The starting design is a 123-residue nanobody set against a transposase IS200-like domain-containing protein from the Parcubacteria group.

Target sequence: MYPQLKNRKKILWQKHDYSSCGFYFVTICIQNMECVFGDVKNGKMILNVYGEIVKKCWINIPRHFKHVQLDEFVVMPNHIHGIINMQRDVGNADLRSLRTNDRTKMKLPKIIHGFKSSVTRIVRQTHNDYTFAWQRSFYDHIIRNDADLQRIRKYIKNNPKNTA

Starting nanobody: QVQLQESGGGLVQAGGSLRLSCTASGRTGVLLSSGWFRQAPGKEREFVATVNKILGSTDYADSVKGRFTISRDNAKNTVYLQMNSLKPEDTAVYYCAASFGLRPRREGEFDYWGQGTQVTVSS

All three binding loops meet the target, with residues numbered sequentially along each chain rather than by an antibody scheme. In CDR1 and CDR2, Leu32 and Ile54 lie against the target's Phe25 and Tyr155, while Leu55 rests on a nearby helix. In CDR3, Phe100 covers the target's Cys29, Met33 and Tyr139, and Leu102 meets its Phe25 and His141. The binder's Asp111 hydrogen-bonds to that same Tyr139 and forms a salt bridge with target Lys6.

Every structure here is a computer model, and every effect on binding is predicted from those models rather than measured. Each variant is built on, and compared with, the best so far, called the working design.

## F100Y

Honestly, F100Y in CDR3 looks like a wash in the predictions. Tyrosine adds a hydroxyl to the ring and touches the same target residues as phenylalanine: Cys29, Met33 and Tyr139. The hydroxyl finds no hydrogen-bond partner on the target, so the shared ring probably does the work. The starting design stays.

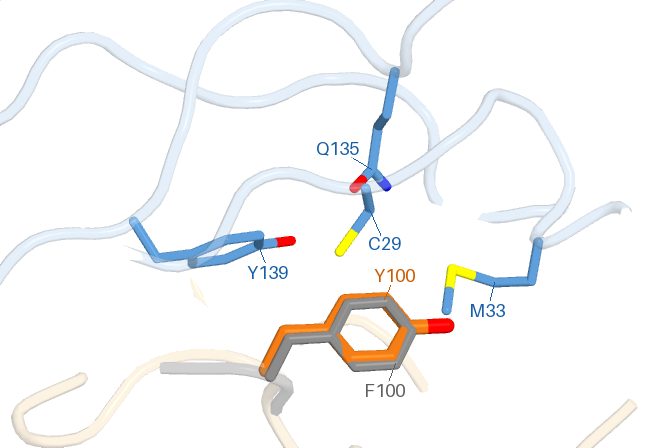
F100Y beside target Cys29, Met33 and Tyr139, with the old side chain gray, the new one orange and target residues blue. Throughout, dashed lines are the polar contacts of just the one model drawn; some don't hold up in repeat predictions, and the text doesn't count them.

## F100Y and F110S

With F100Y and F110S together in CDR3, the nanobody is predicted to bind more tightly. Position 100 keeps its contacts. Phe110 only grazes target Pro3, and Ser110 has no lasting partner, but neighboring Asp111 gains a hydrogen bond to target Gln135.

Since F100Y alone made no difference, F110S appears to tip the balance, perhaps because shedding a bulky ring lets the loop settle. Both mutations enter the working design.

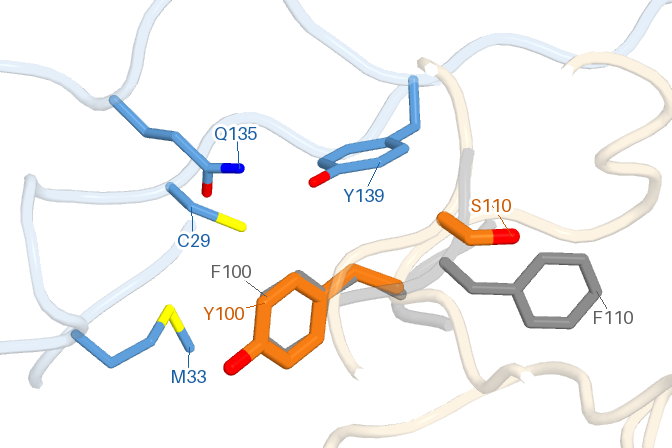
F100Y and F110S, with target Cys29, Met33, Gln135 and Tyr139.

## Y100F and D111L

Pairing Y100F with D111L gives a binder that is likely looser than the working design. Phe100 keeps the ring's usual contacts, but Leu111 cannot make aspartate's hydrogen bonds to target Gln135 and Tyr139. It loses touch with the target, and the nanobody shifts. The two rings were interchangeable earlier, so suspicion falls on D111L. Neither mutation is kept.

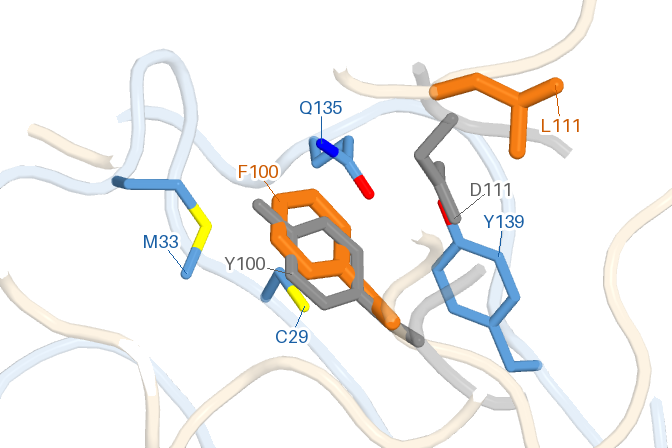
Y100F and D111L, with target Cys29, Met33, Gln135 and Tyr139.

## G101R

Under G101R, in CDR3, the modelled interaction is less favorable. Glycine just brushes target Tyr139, whereas arginine lies against it. Meanwhile, the binder's Asp111 loses its bond to target Gln135. A large side chain here may disturb the loop more than its added contact is worth, and Gly101 stays.

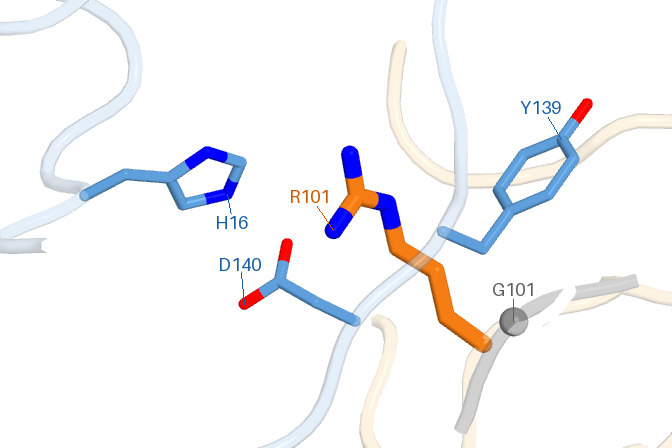
G101R, with target His16, Tyr139 and Asp140.

## E109T and D111S

The CDR3 double mutant E109T and D111S looks like a step backward for predicted binding. Glu109 gives up a light touch on target Tyr139, and Ser111, shorter than aspartate and uncharged, holds neither Tyr139 nor Gln135. The nanobody moves, and its Ser110 now meets Tyr139 and bonds to it through the backbone. That is apparently too little compensation, and the pair is dropped.

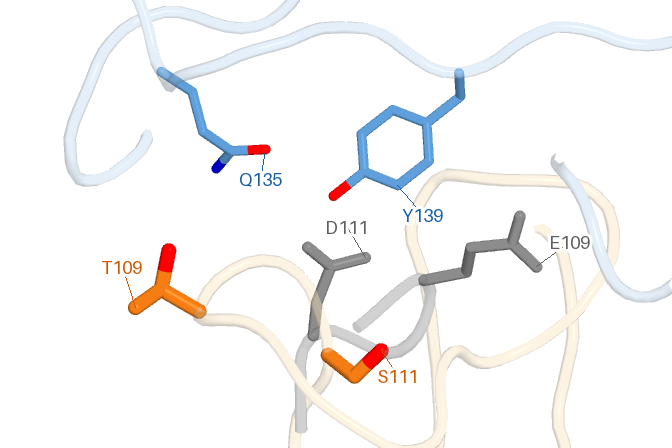
E109T and D111S, with target Gln135 and Tyr139.

## L32V and D111T

Once L32V in CDR1 is combined with D111T, the binder is expected to hold the target more loosely. The shorter valine still reaches target Tyr155 but no longer Phe25. Thr111 loses both of aspartate's hydrogen bonds and only skims target Met33 and Tyr139. The binder repositions, bringing Tyr100 against target Thr27. Either mutation could be responsible, and both are set aside.

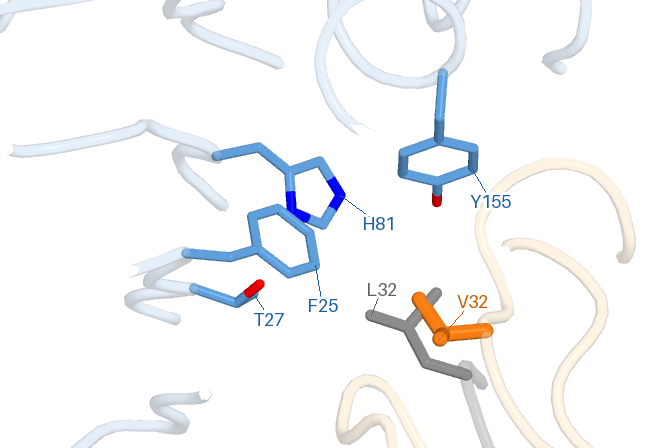
L32V, with target Phe25, Thr27, His81 and Tyr155.

## G101M

G101M leaves the binder likely much looser than the working design. Methionine makes fuller contact with target Tyr139 than glycine does, but the nanobody shifts. Its Tyr100 comes away from target Cys29, and its Asp111 loses both the bond to Gln135 and its packing against Tyr139. Even a flexible, uncharged side chain seems to upset the loop, so glycine remains.

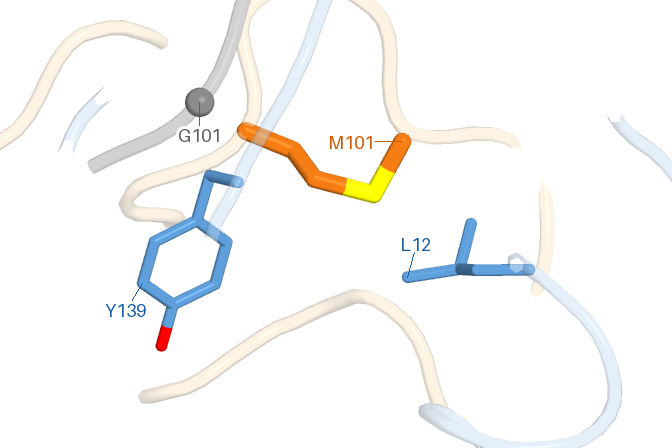
G101M, with target Leu12 and Tyr139.

## Y100R and L102F

With Y100R and L102F in CDR3, predicted binding is essentially unaffected. Arg100 leaves target Cys29, stays against Met33 and Tyr139, and hydrogen-bonds to Gln135 and Tyr139. The larger Phe102 keeps leucine's contacts with target Phe25 and His141 and adds Ile152.

As the binder shifts, its Gly29 backbone bonds to target Tyr155, while Leu55 loses target Ile152 and Asp111 loses Gln135. Gains and losses seem to cancel, and the working design is unchanged.

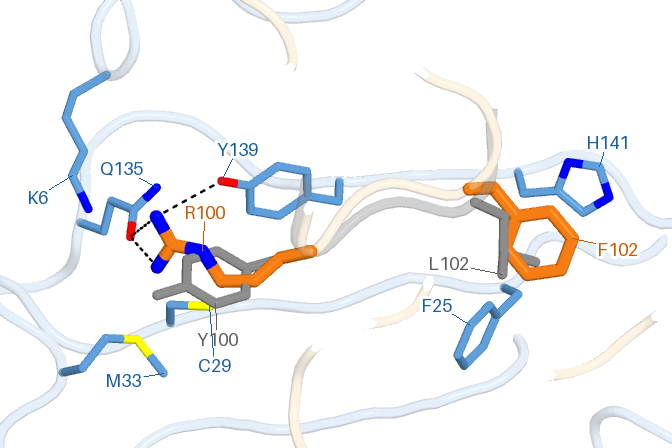
Y100R and L102F, with target residues including Phe25, Met33, Gln135, Tyr139 and His141.

## G101I

Frankly, G101I looks like a big step backward in the model. Isoleucine turns glycine's glancing contact with target Tyr139 into a fuller one, and the binder's Asp111 again loses target Gln135. The contacts alone don't explain so large a drop. Branched isoleucine may forbid a backbone shape that glycine allows, and it is not kept.

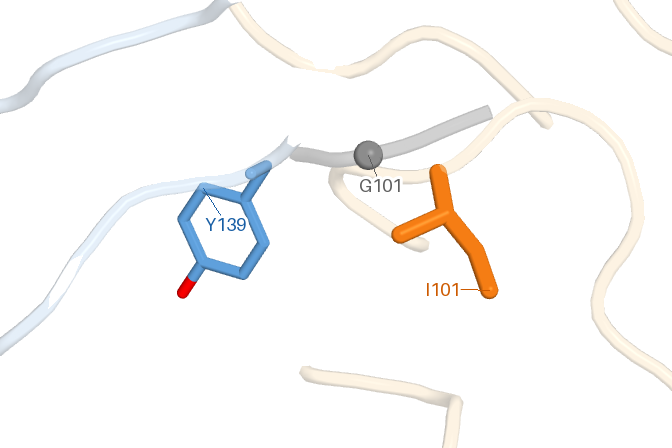
G101I, with target Tyr139.

## L32Y and L102Q

With L32Y and L102Q in place, the nanobody is predicted to bind more loosely. Tyr32 keeps target Phe25 and Tyr155 and adds a hydrogen bond to His141. Polar Gln102 leaves Phe25 and His141 for Tyr139 and a bond to the target's Asp140 backbone.

The binder shifts and picks up contacts with target Arg151, Tyr155 and Thr163. However, its Ile54 loses Phe25, Val30 loses Met33, and Asp111 loses Gln135. The new bonds may not repay the lost hydrophobic packing, and both leucines stay.

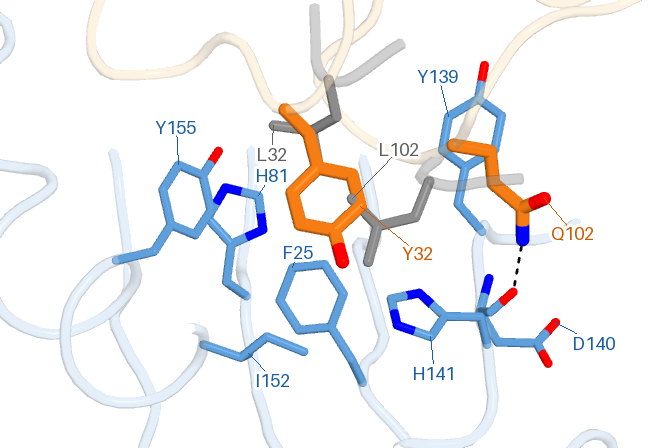
L32Y and L102Q, with target residues including Phe25, Tyr139, Asp140, His141 and Tyr155.

## G29K

G29K, in CDR1, makes the binder likely tighter than the working design. Glycine has no consistent partner, while the long lysine reaches just far enough to brush Asn162, Thr163 and Ala164 at the end of the target chain. The binder's Val30 also comes off target Met33. These small changes don't clearly explain the gain, but Lys29 joins the working design.

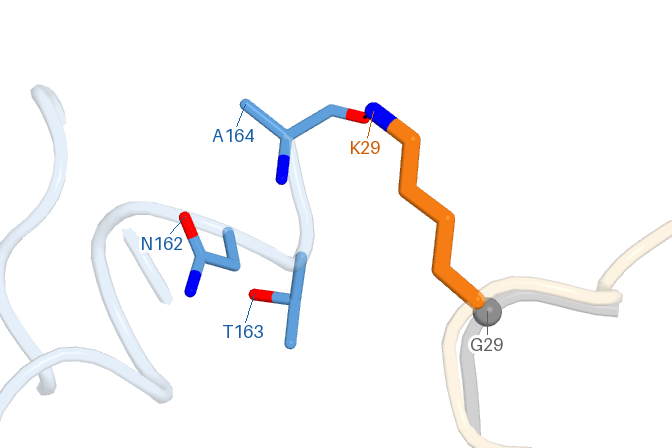
G29K, with target Asn162, Thr163 and Ala164.

## R27N and V30A

Under R27N and V30A, both in CDR1, the computed interaction is more favorable. Arg27 skims target Met33, Cys35 and Asn78, while Asn27 stays clear. Val30 presses against target His79, while Ala30 touches His79 and Met33 only lightly. Less contact is no obvious route to improvement, though smaller side chains may ease the loop's fit. Both are carried forward, with no way to divide the credit.

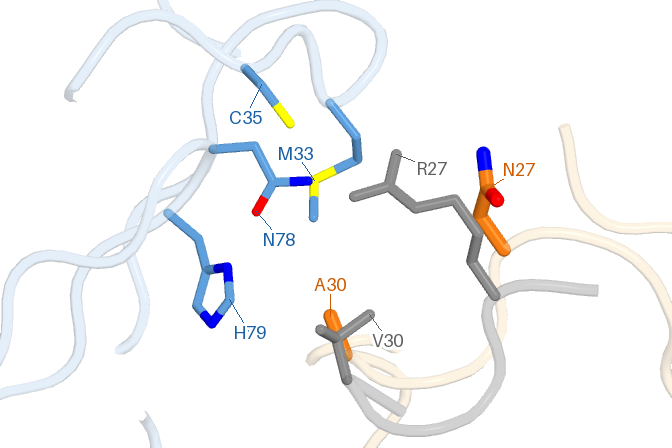
R27N and V30A, with target Met33, Cys35, Asn78 and His79.

## G101R with the revised CDR1

Tried on the updated working design, G101R looks like a setback for predicted binding. This time arginine only grazes target Tyr139 and Asp140, little more than glycine does. The nanobody shifts, its Asn27 bonds to the backbone of target Met33, and its Lys29 meets target Met76 and bonds to the backbone of Asn159. Those additions don't rescue it, which again suggests the loop needs glycine's small size or flexibility. Gly101 stays.

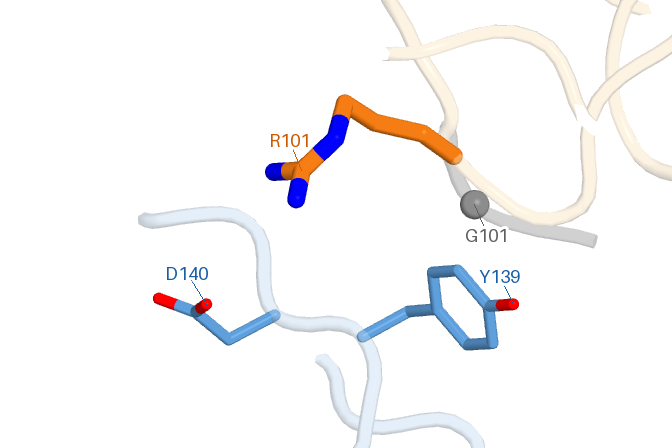
G101R, with target Tyr139 and Asp140.

## L55H and G108E

Once L55H in CDR2 and G108E in CDR3 are introduced, the nanobody is expected to bind far more weakly. Beforehand, Leu55 rests against target Asp148, Arg151 and Ile152, and the Gly108 backbone bonds to target Arg8. Afterward, the model cannot place the binder reliably, so there are no new contacts to interpret. Polar histidine may suit the helix poorly, or glutamate may distort CDR3. Neither is kept.

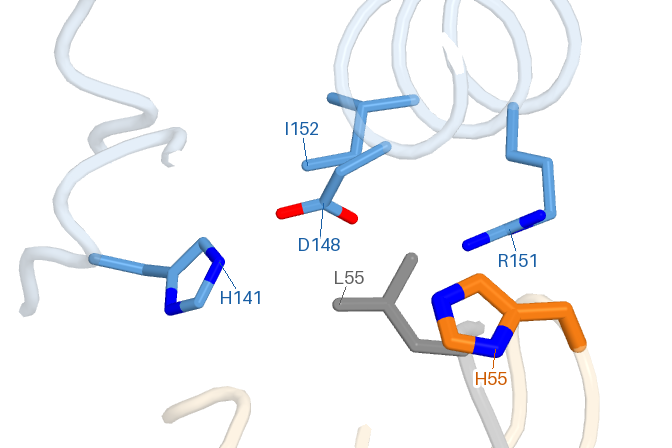
L55H, with target His141, Asp148, Arg151 and Ile152.

## G108L

G108L alone leaves predicted binding on par with the working design. Glycine's backbone hydrogen bond to target Arg8 gives way to leucine's side-chain contacts with Arg8 and Leu12, apparently an even trade. Position 108 can therefore take a side chain, though that doesn't establish that it can take glutamate. Glycine is retained.

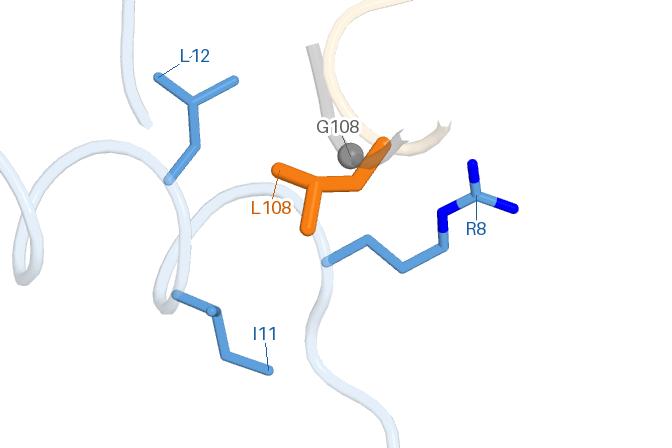
G108L, with target Arg8, Ile11 and Leu12.

## D111L

Under D111L by itself, the modelled interaction is strongly disfavored. Leucine loses the hydrogen bonds to target Gln135 and Tyr139 and makes no stable contact in their place. The binder moves, bringing its framework Phe47 against target Trp13 and its Ile54 against target Arg151. With no second mutation involved, this is the clearest sign that the aspartate helps anchor the nanobody, and it stays.

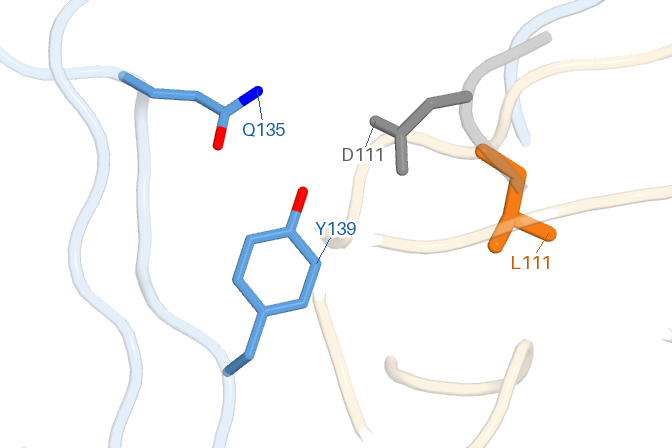
D111L, with target Gln135 and Tyr139.

## R106Y

R106Y, in CDR3, looks like a draw in the predictions. Arginine lies against target Ile11, whereas tyrosine lies against Lys15, one turn along the same helix. One contact seems as good as the other, and the working design keeps Arg106.

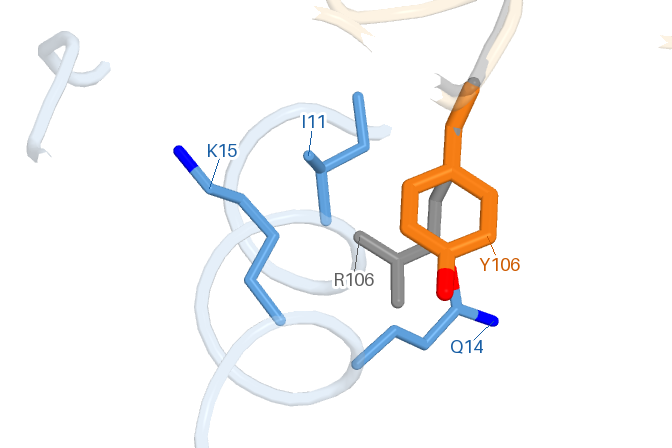
R106Y, with target Ile11, Gln14 and Lys15.

## What this target wants

The best design overall carries R27N, G29K, V30A, F100Y and F110S. It is predicted to bind far better than the starting nanobody, and its modelled interface is a confident one.

Final nanobody: QVQLQESGGGLVQAGGSLRLSCTASGNTKALLSSGWFRQAPGKEREFVATVNKILGSTDYADSVKGRFTISRDNAKNTVYLQMNSLKPEDTAVYYCAASYGLRPRREGESDYWGQGTQVTVSS

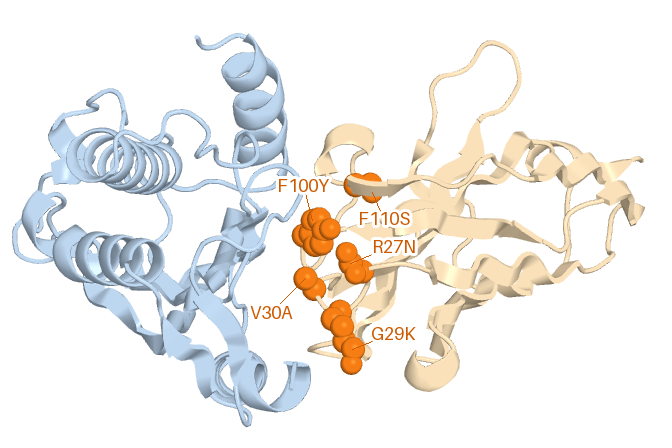
The whole final complex, with the target pale blue, the binder pale orange and side chains that differ from the start as orange spheres.

The predictions favor hydrophobic side chains over the target's Phe25, Ile152 and Tyr155. The binder's Leu32, Ile54, Leu55 and Leu102 cover this patch, with Lys53 also against Tyr155. Variants that shorten one of these leucines or make it more polar fare worse, although each carries another mutation too.

Around target Tyr139, they favor aspartate at binder position 111, bonding to both Tyr139 and Gln135, and glycine at 101. Position 100 accepts either phenylalanine or tyrosine against target Cys29, Met33 and Tyr139, and arginine breaks even when paired with Phe102.

The predicted gains come at the margins, from a small serine at 110 alongside Tyr100, lysine at 29, and the smaller pairing of Asn27 and Ala30. Positions 106 and 108 each tolerate a very different side chain without benefit. The clearest things to avoid are replacing Asp111 and putting a bulky side chain at 101, even when the swap creates new contacts.